The surface this nanobody covers lies on an anti-sigma regulatory factor, a Ser/Thr protein kinase from Methanoregula. It combines helices bearing acidic and hydrophobic side chains with a loop that mixes isoleucines with small and charged residues.

Target sequence: MSERPAALSIRSDINEIPRVSDLIESVMQGHQFPDEDILDTQLAVEEVVTNVIMHGYGEAGGEILVSLSYHADESAMEIRVEDSAEPFDPLSLPEPDISASIDDRKIGGLGIFLTRQVMDDIRYRYEDNKNVLILKKKRSG

Starting nanobody (VHH): QLQLVESGGGLVQAGGSMRLSCAASRNIRYFEVGWHRQAPGKQRELVAKILLKETVYADSVKGRFTISRDNTKNTVYLQMNSLKVEDTAVYYCAALDVLEGVEYWGQGTQVTVSS

Backbone model:
């Protein structure tokens, strides 16, 4: 069957995030992903979207497009997060020093660190005046 | 909210091996879990910690100790080999909820290494 990606456009508003999480759950359940894969993906995408809302758009606001595409040849879900905020690659931040004590570690870097650890691939592009972050999760087991 | 229970401590001869277990009361996938130890008269120090697939060891235990986790049992292990008298301490399990920033500690288990 020819597949359009499942997509959701939200306002830059933290209260919209549950709608994104619901879309992820619905689409990934439909492709037989185990619950742990879904939770990992929700965690990663929620972190990315939160950063766009809080640090990308800030008070200026804007819209965020989240789309999911299943790739049967890899048994993988691709998630695209697009925004029109100022260009910013969240992957350009240095990884937190996990050897440091909690008191010395910056908490903000752990969200992106966890995202990198639970997703199989993450790539950033800036194109057509948009930030595009592409995340991939392979179905486990 | 999260309970941590250590087990596996006791008396062992130098050169011996011992495995400590830290059983968590719920899922700890997104927790940084580690072992700390405190010898008499000394400050508590990190021994080893694990977050997802990443591990960190104190220099004094590298090559002798191995931390691992079994998420199906919500348990983190510390395998201690080639034990030395200076490894004698109370060993504590600690878990940090990385998303919420809340830290939990177990009650501790005594490890005594005799010469």
């Amino acid at each position: 069957m020819s597949e359009r990606p499942a997509a959701l456009s939200i306002r830059s508003d933290i209260n919209e995030i549950p709608r994104v999480s619901d879309l992820i759950e619905s689409v990934m359940q439909g492709h037989q992903f185990p619950d742990e894969d879904i939770l990992d993906t929700q965690l990663a995408v929620e972190e990315v979207v939160t950063n766009v809302i809080m640090h990308g758009y800030g008070e200026a606001g804007g819209e965020i497009l989240v789309s999911l595409s299943y790739h049967a040849d890899e048994s993988a879900m691709e998630i695209r997060v697009e925004d029109s905020a100022e260009p910013f690659d969240p992957l350009s931040l240095p990884e937190p020093d996990i050897s440091a004590s909690i008191d010395d570690r910056k908490i903000g870097g752990l969200g992106i660190f966890l995202t990198r650890q639970v997703m199989d691939d993450i790539r950033y592009r800036y194109e057509d005046n948009k930030n595009v972050l592409i995340l991939k999760k392979k179905r486990s087991g | 909210q999260l309970q941590l229970v250590e087990s596996g401590g006791g008396l062992v001869q130098a050169g011996g091996s011992m495995r400590l277990s830290c059983a968590a009361s719920r899922n700890i996938r997104y927790f940084e879990v580690g072992w700390h130890r405190q010898a008499p008269g000394k400050q508590r120090e990190l021994v080893a910690k694990i977050l997802l697939k990443e591990t960190v060891y104190a220099d004094s235990v590298k090559g002798r100790f191995t931390i691992s986790r079994d998420n199906t049992k919500n348990t983190v292990y510390l395998q201690m080999n080639s034990l030395k008298v200076e490894d004698t301490a109370v060993y504590y399990c600690a878990a940090l909820d990385v998303l919420e920033g809340v830290e939990y500690w177990g009650q501790g288990t005594q490890v005594t290494v005799s010469s």

Numbering runs sequentially along each chain, without an antibody scheme. All structures and binding effects here are computed, not measured, and may be mistaken. Each design modifies the incumbent, the best sequence so far.

Should I expect Y30R/L52Q/E54I to leave binding intact, or change it?

Prediction: Change it, for the worse. CDR1 trades an aromatic ring for a positive charge, while CDR2 becomes polar at position 52 and hydrophobic at 54. Neither this design nor the starting one can be placed reliably on the target, so contacts cannot explain the loss. The starting sequence remains the incumbent.

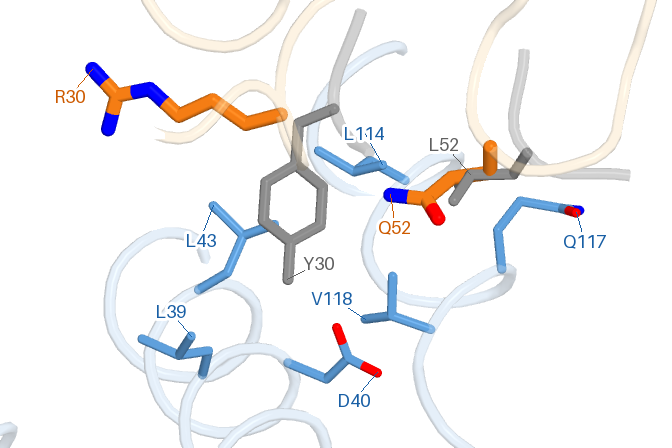
L52Q and Y30R near target Asp40, Leu43 and Gln117, with old side chains gray, new ones orange and target residues blue. Dashes in these pictures mark polar contacts in a single prediction; the text goes by what most predictions agree on, which may be fewer bonds.

Is the Y30K/L51V variant a stronger or weaker binder than the incumbent?

Prediction: Weaker. Binder Tyr30 again gives way to a basic residue, and Leu51 shrinks. The binding geometry stays uncertain, and the pair is dropped. Both designs so far remove Tyr30, a hint that it matters, though neither isolates it.

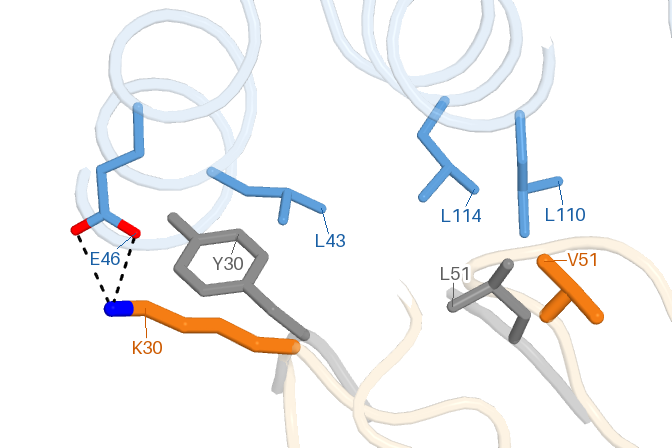
Y30K and L51V near target Leu43, Leu110 and Leu114, with the old binder laid onto the new pose.

Does L52Y/E54V compromise binding relative to the incumbent?

Prediction: No, it's a large improvement. The nanobody now settles into a defined position. In CDR2, Tyr52 hydrogen-bonds to target Asp40 and rests against Gln117 and Val118, while binder Val54 also meets target Gln117. Tyrosine plausibly suits this mixed patch by offering both a ring and a hydroxyl, and removing a glutamate may help near an acidic surface. The mutations share the credit, and both carry forward.

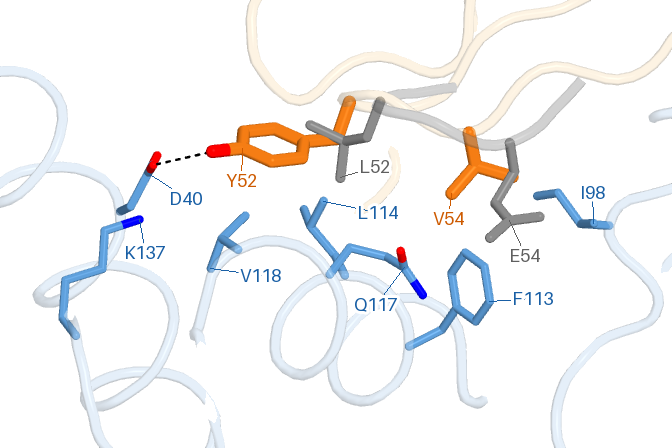
L52Y and E54V beside target Asp40, Gln117 and Val118.

Suppose someone swaps in Y30N/L99W. Is that an upgrade for binding?

Prediction: No, a severe downgrade. In the incumbent, Tyr30 hydrogen-bonds to the target's Asp40 side chain and the backbone of Leu39 and Asp40, and lies against Leu43 and Leu114. Leu99 in CDR3 also touches target Leu43. Asparagine is probably too short to replace the tyrosine, and tryptophan may crowd the helix. No dependable complex emerges, and the incumbent stays.

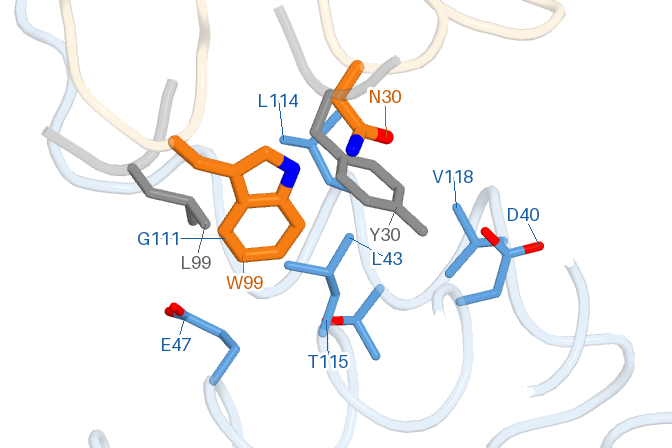
Y30N and L99W near target Asp40, Leu43 and Leu114.

Consider Y30L/E32V. Does it raise, lower, or preserve binding?

Prediction: Lowers it sharply. Leucine keeps hydrophobic bulk at binder position 30 but has no hydroxyl to offer target Asp40. Further along CDR1, valine cannot reproduce the salt bridge from Glu32 to target Arg105. Either loss could explain why the binder's placement becomes uncertain, and neither mutation is kept.

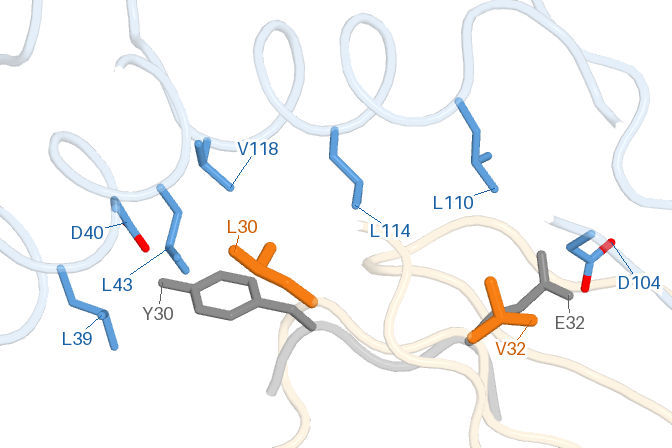
Y30L and E32V with target Asp40, Leu43 and Leu110.

Should I expect K49H/Y52M/A94Y to leave binding intact, or change it?

Prediction: Change it, for the worse. Binder Lys49 in CDR2 hydrogen-bonds to the target backbone at Ile98 and Ala100, whereas histidine only grazes Ile98. Binder Met52 sits against target Leu114, Gln117 and Val118 but lacks the bond to Asp40, and binder Val54 leaves Gln117. At the base of CDR3, Tyr94 brushes target Ile102 as lightly as alanine does. Lost hydrogen bonds are the likely cost, and the incumbent holds.

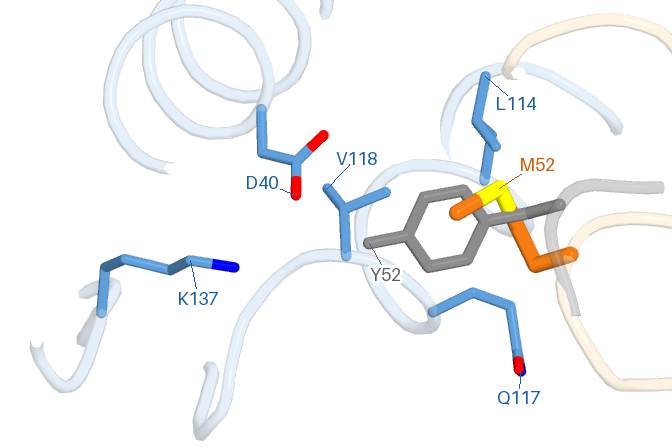
Y52M beside target Asp40, Leu114, Gln117 and Val118.

Is the L51F/V98A variant a stronger or weaker binder than the incumbent?

Prediction: Weaker. Both binder positions keep their partners: 51 touches target Phe113 and Leu114, and 98, in CDR3, touches target Leu110. Binder Tyr30, however, loses its hydrogen bond to the backbone of target Leu39. The larger ring may shift the binder, or alanine may bury too little surface, but the contacts do not settle which. The design is set aside.

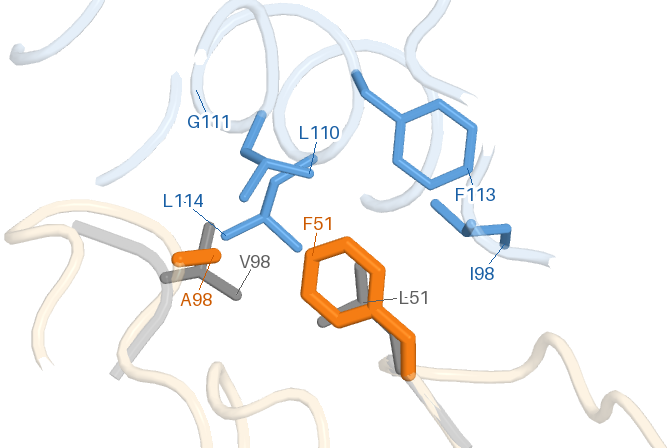
L51F and V98A against target Leu110, Phe113 and Leu114.

Does R29H/K49M/V98N compromise binding relative to the incumbent?

Prediction: Yes, badly. Arg29 in CDR1 forms salt bridges with target Glu36 and Asp40, which a mostly neutral histidine is unlikely to sustain. Methionine cannot make binder Lys49's hydrogen bonds, and asparagine puts a polar group where binder Val98 meets target Leu110. Any of these could account for the loss of a clear binding mode, and none carries forward.

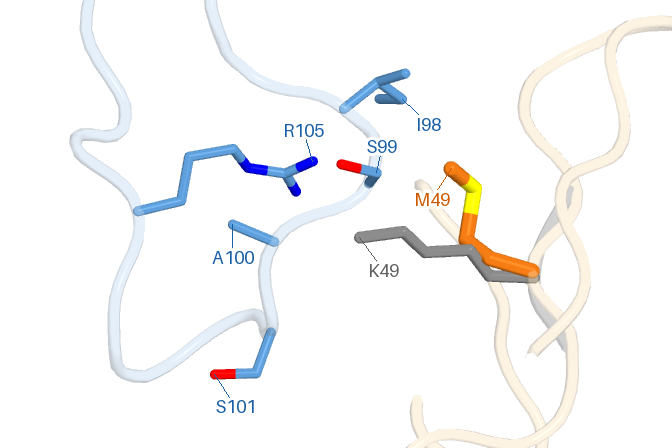
K49M near target Ile98, Ala100 and Arg105, with the variant laid onto the earlier design's pose.

Suppose someone swaps in L51D/L96F/G101F. Is that an upgrade for binding?

Prediction: No, a major downgrade. Aspartate brings a charge to where binder Leu51 lies against target Phe113 and Leu114, probably a costly place to shed water. In CDR3, Leu96 contacts target Ile107 and Gly101 just skims it, so two new rings may not fit. The modelled complex becomes unreliable, and the incumbent stands.

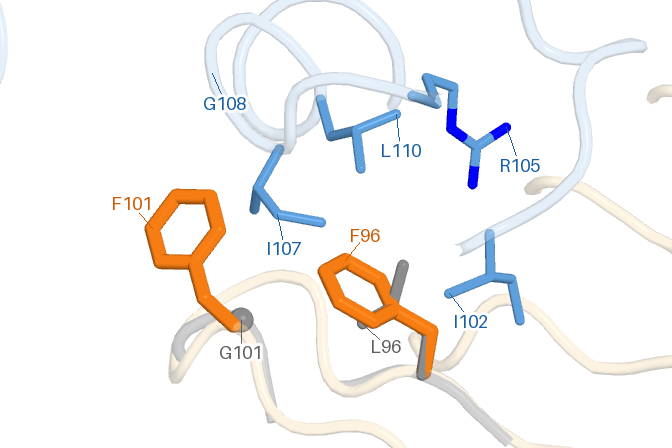
L96F and G101F near target Ile102, Arg105 and Ile107, with the variant laid onto the earlier design's pose.

Consider K49N/V98Y. Does it raise, lower, or preserve binding?

Prediction: Raises it. Where binder Val98 reaches only target Leu110, tyrosine also covers Phe113 and Leu114. Binder Asn49 keeps the hydrogen bond to the backbone of target Ile98, gives up the one to Ala100, and removes a positive charge close to Arg105. Broader hydrophobic burial and less repulsion could both contribute.

Elsewhere, framework His36 gains a hydrogen bond to target Ser101, and binder Glu32 meets target Ile98. Binder Tyr30, Leu51 and Val54 lose their links to target Leu39, Leu114 and Gln117, respectively. This design becomes the incumbent.

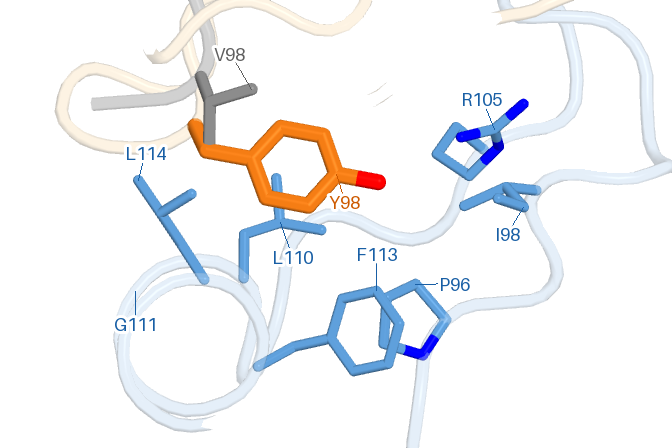
V98Y against target Leu110, Phe113 and Leu114.

Should I expect L51V/E100G to leave binding intact, or change it?

Prediction: Change it, for the better. Binder Val51 keeps target Phe113 and adds Ile98, while binder Glu32 and Leu96 lose contact with target Ile98 and Arg105, respectively. CDR3 position 100 has no lasting partner before or after, so any effect of glycine may come through charge or loop shape. L51V also appears in the earlier loss with Y30K, which shows why a combination cannot be judged residue by residue. Both mutations are kept.

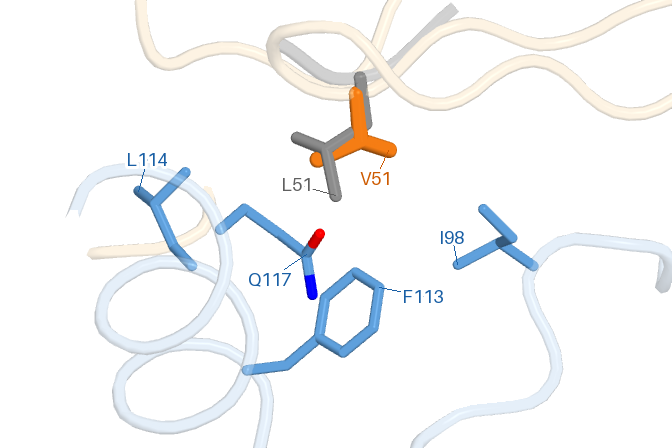
L51V beside target Ile98 and Phe113.

Is the G101N/V102P variant a stronger or weaker binder than the incumbent?

Prediction: Weaker. Neither CDR3 position holds onto the target before or after. Replacing glycine and adding proline both restrict a backbone, which may explain why binder Tyr98 exchanges target Phe113 for Leu43. Binder Tyr52 also gains target Leu114. These shifts give no clear cause for the decline, and the incumbent is unchanged.

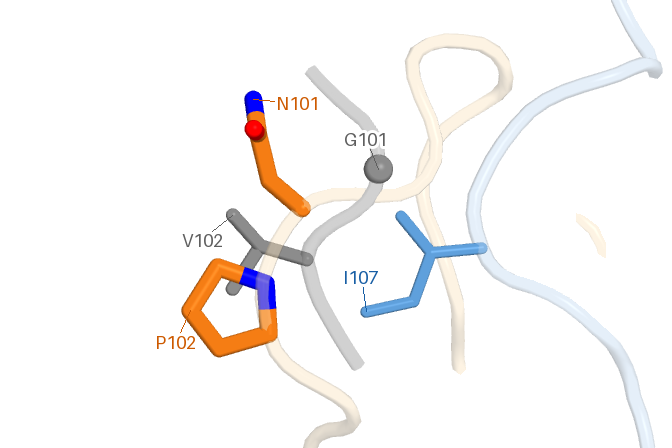
G101N and V102P near target Ile107.

Does T55I/V102P compromise binding relative to the incumbent?

Prediction: Yes, it compromises it. Position 55 in CDR2, like 102, makes no persistent contact with either side chain. Binder Tyr98 loses target Leu110 and Phe113, and binder Tyr30 loses target Val118. New contacts from binder Glu32 to target Ile102 and Leu110, and from binder Tyr52 to target Leu114, apparently fail to compensate. The incumbent stays.

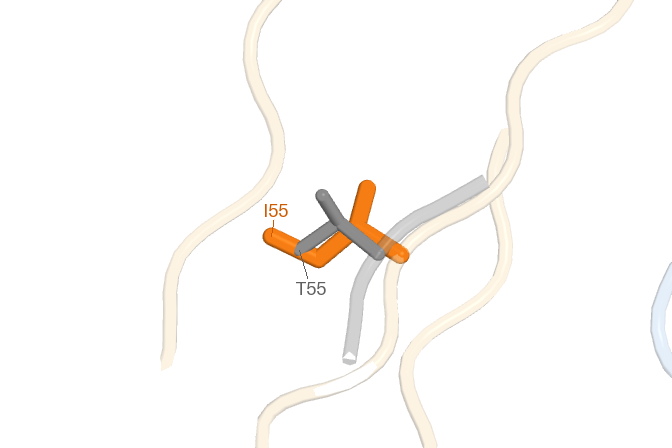
T55I, with no target residue close enough to be drawn.

Suppose someone swaps in T55I/G101N/V102P. Is that an upgrade for binding?

Prediction: Yes, an upgrade. None of the three engages the target steadily, but CDR2 makes broader contact: Val51 gains target Leu114, and Val54 gains target Ile98 and Phe113. Meanwhile binder Tyr30 loses target Val118, binder Tyr98 loses target Phe113, and framework His36 loses its hydrogen bond to target Ser101.

Mutations that lose as two overlapping pairs thus win together, perhaps by jointly adjusting how the loops sit, although the contacts do not reveal how. All three enter the incumbent.

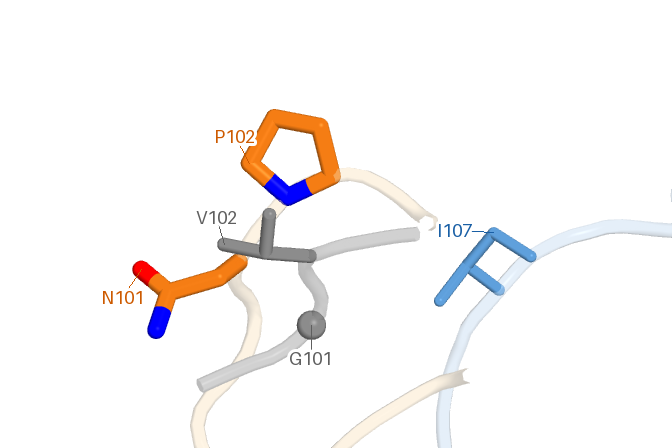
G101N and V102P shown with target Ile107.

Consider V51W/Y98N. Does it raise, lower, or preserve binding?

Prediction: Lowers it greatly. Binder Val51 nestles among target Ile98, Phe113 and Leu114, where tryptophan may be too large. Binder Tyr98 spans target Leu43, Leu110, Gly111 and Leu114, a nonpolar patch that a short amide would cover poorly. The variant finds no convincing placement and is discarded.

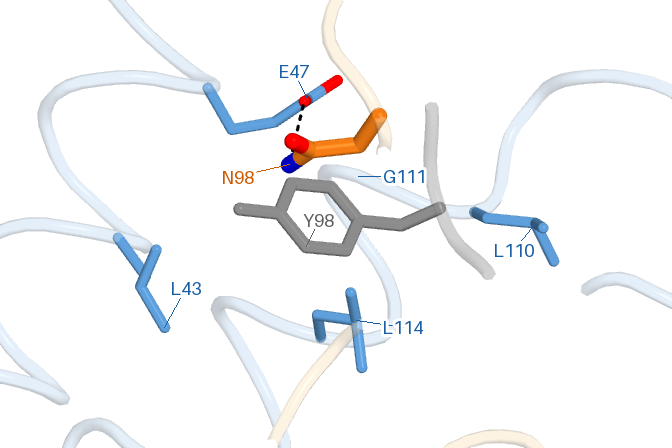
Y98N near target Leu43, Leu110, Gly111 and Leu114.

Should I expect R29N/L96K to leave binding intact, or change it?

Prediction: Change it, much for the worse. Asparagine removes the charge that pairs binder Arg29 with target Glu36 and Asp40, while lysine adds one where binder Leu96 leans on target Ile107. Both look like chemical mismatches, and the complex is no longer well defined. The incumbent remains.

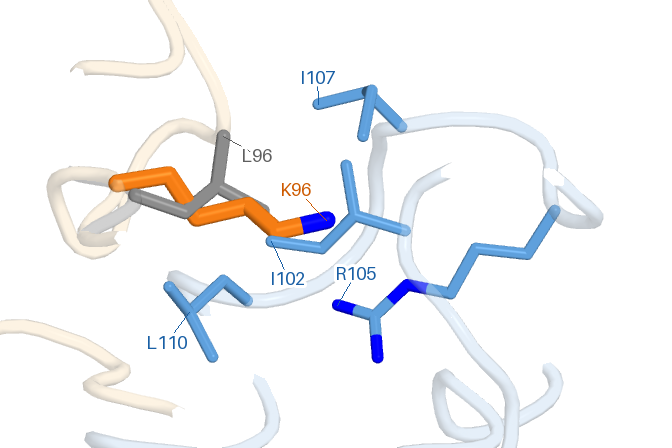
L96K near target Arg105 and Ile107, with the variant laid onto the earlier design's pose.

Is the Y52W/A94W variant a stronger or weaker binder than the incumbent?

Prediction: Far weaker. Tryptophan keeps binder position 52 aromatic, but its different shape and missing hydroxyl probably disrupt the bond to target Asp40. Binder Ala94 only brushes target Ile102, which need not mean there is room for a double ring. With no trustworthy geometry the two effects cannot be separated, and both mutations are dropped.

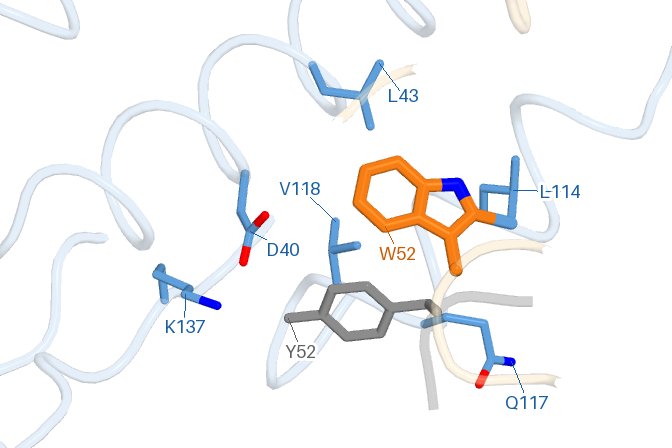
Y52W beside target Asp40, Gln117 and Val118.

Does Y52N/D97G compromise binding relative to the incumbent?

Prediction: Yes, severely. Asparagine can hydrogen-bond, but at binder position 52 it probably cannot reach target Asp40 while covering Gln117 and Val118. Binder Asp97 has only glancing contact with target Leu110, though glycine there could loosen CDR3. The binding mode becomes uncertain, and the incumbent is retained.

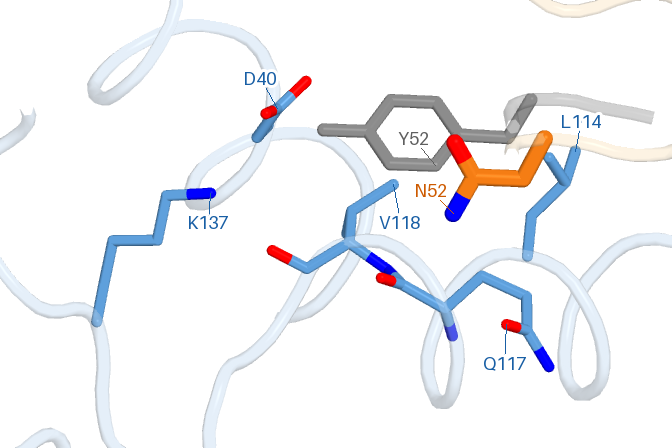
Y52N near target Asp40, Gln117 and Val118, with the variant laid onto the earlier design's pose.

The best design overall carries K49N/L51V/L52Y/E54V/T55I/V98Y/E100G/G101N/V102P. It has a confidently modelled interface and is predicted to bind far better than the start.

Final sequence: QLQLVESGGGLVQAGGSMRLSCAASRNIRYFEVGWHRQAPGKQRELVANIVYKVIVYADSVKGRFTISRDNTKNTVYLQMNSLKVEDTAVYYCAALDYLGNPEYWGQGTQVTVSS

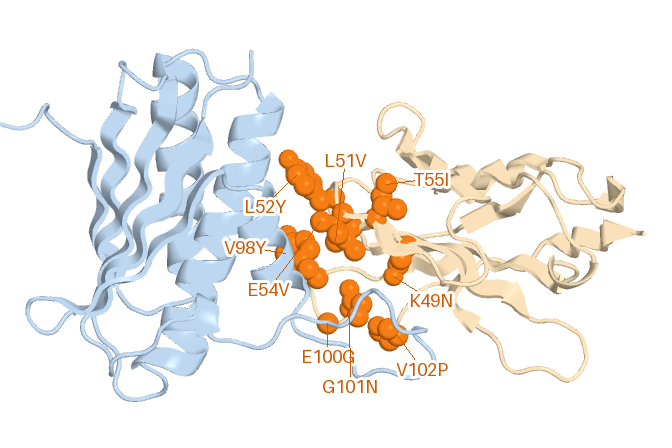
The whole final complex, with the target pale blue, the binder pale orange and side chains that differ from the start as orange spheres.

What does this target want from a binder? At its acidic helix, the predictions favor a positive charge and two aromatic hydrogen-bond donors: binder Arg29 pairs with target Glu36 and Asp40, and binder Tyr30 and Tyr52 both bond to that aspartate. Over the hydrophobic surface around target Ile98, Leu110, Phe113 and Leu114, they favor compact valines at binder positions 51 and 54 and a broad tyrosine at 98.

Along the target's loop, the favored design offers a neutral amide, Asn49, to the Ile98 backbone, an acid, Glu32, to Arg105, and an aliphatic Leu96 to Ile107. The framework takes part too, with Arg44 pairing with target Asp103, His36 and Trp105 meeting target Ile102, and Leu46 lying along target Ser99 to Ser101, although no mutation tests these contacts.

The predictions disfavor designs that replace binder Arg29, Tyr30 or Tyr52, put a charge at 51 or 96, put large rings at 51 or 94, or leave alanine or asparagine at 98. Because every design changes several residues, these preferences are inferences, and positions without direct contacts, such as binder 55, 101 and 102, are best judged in combination.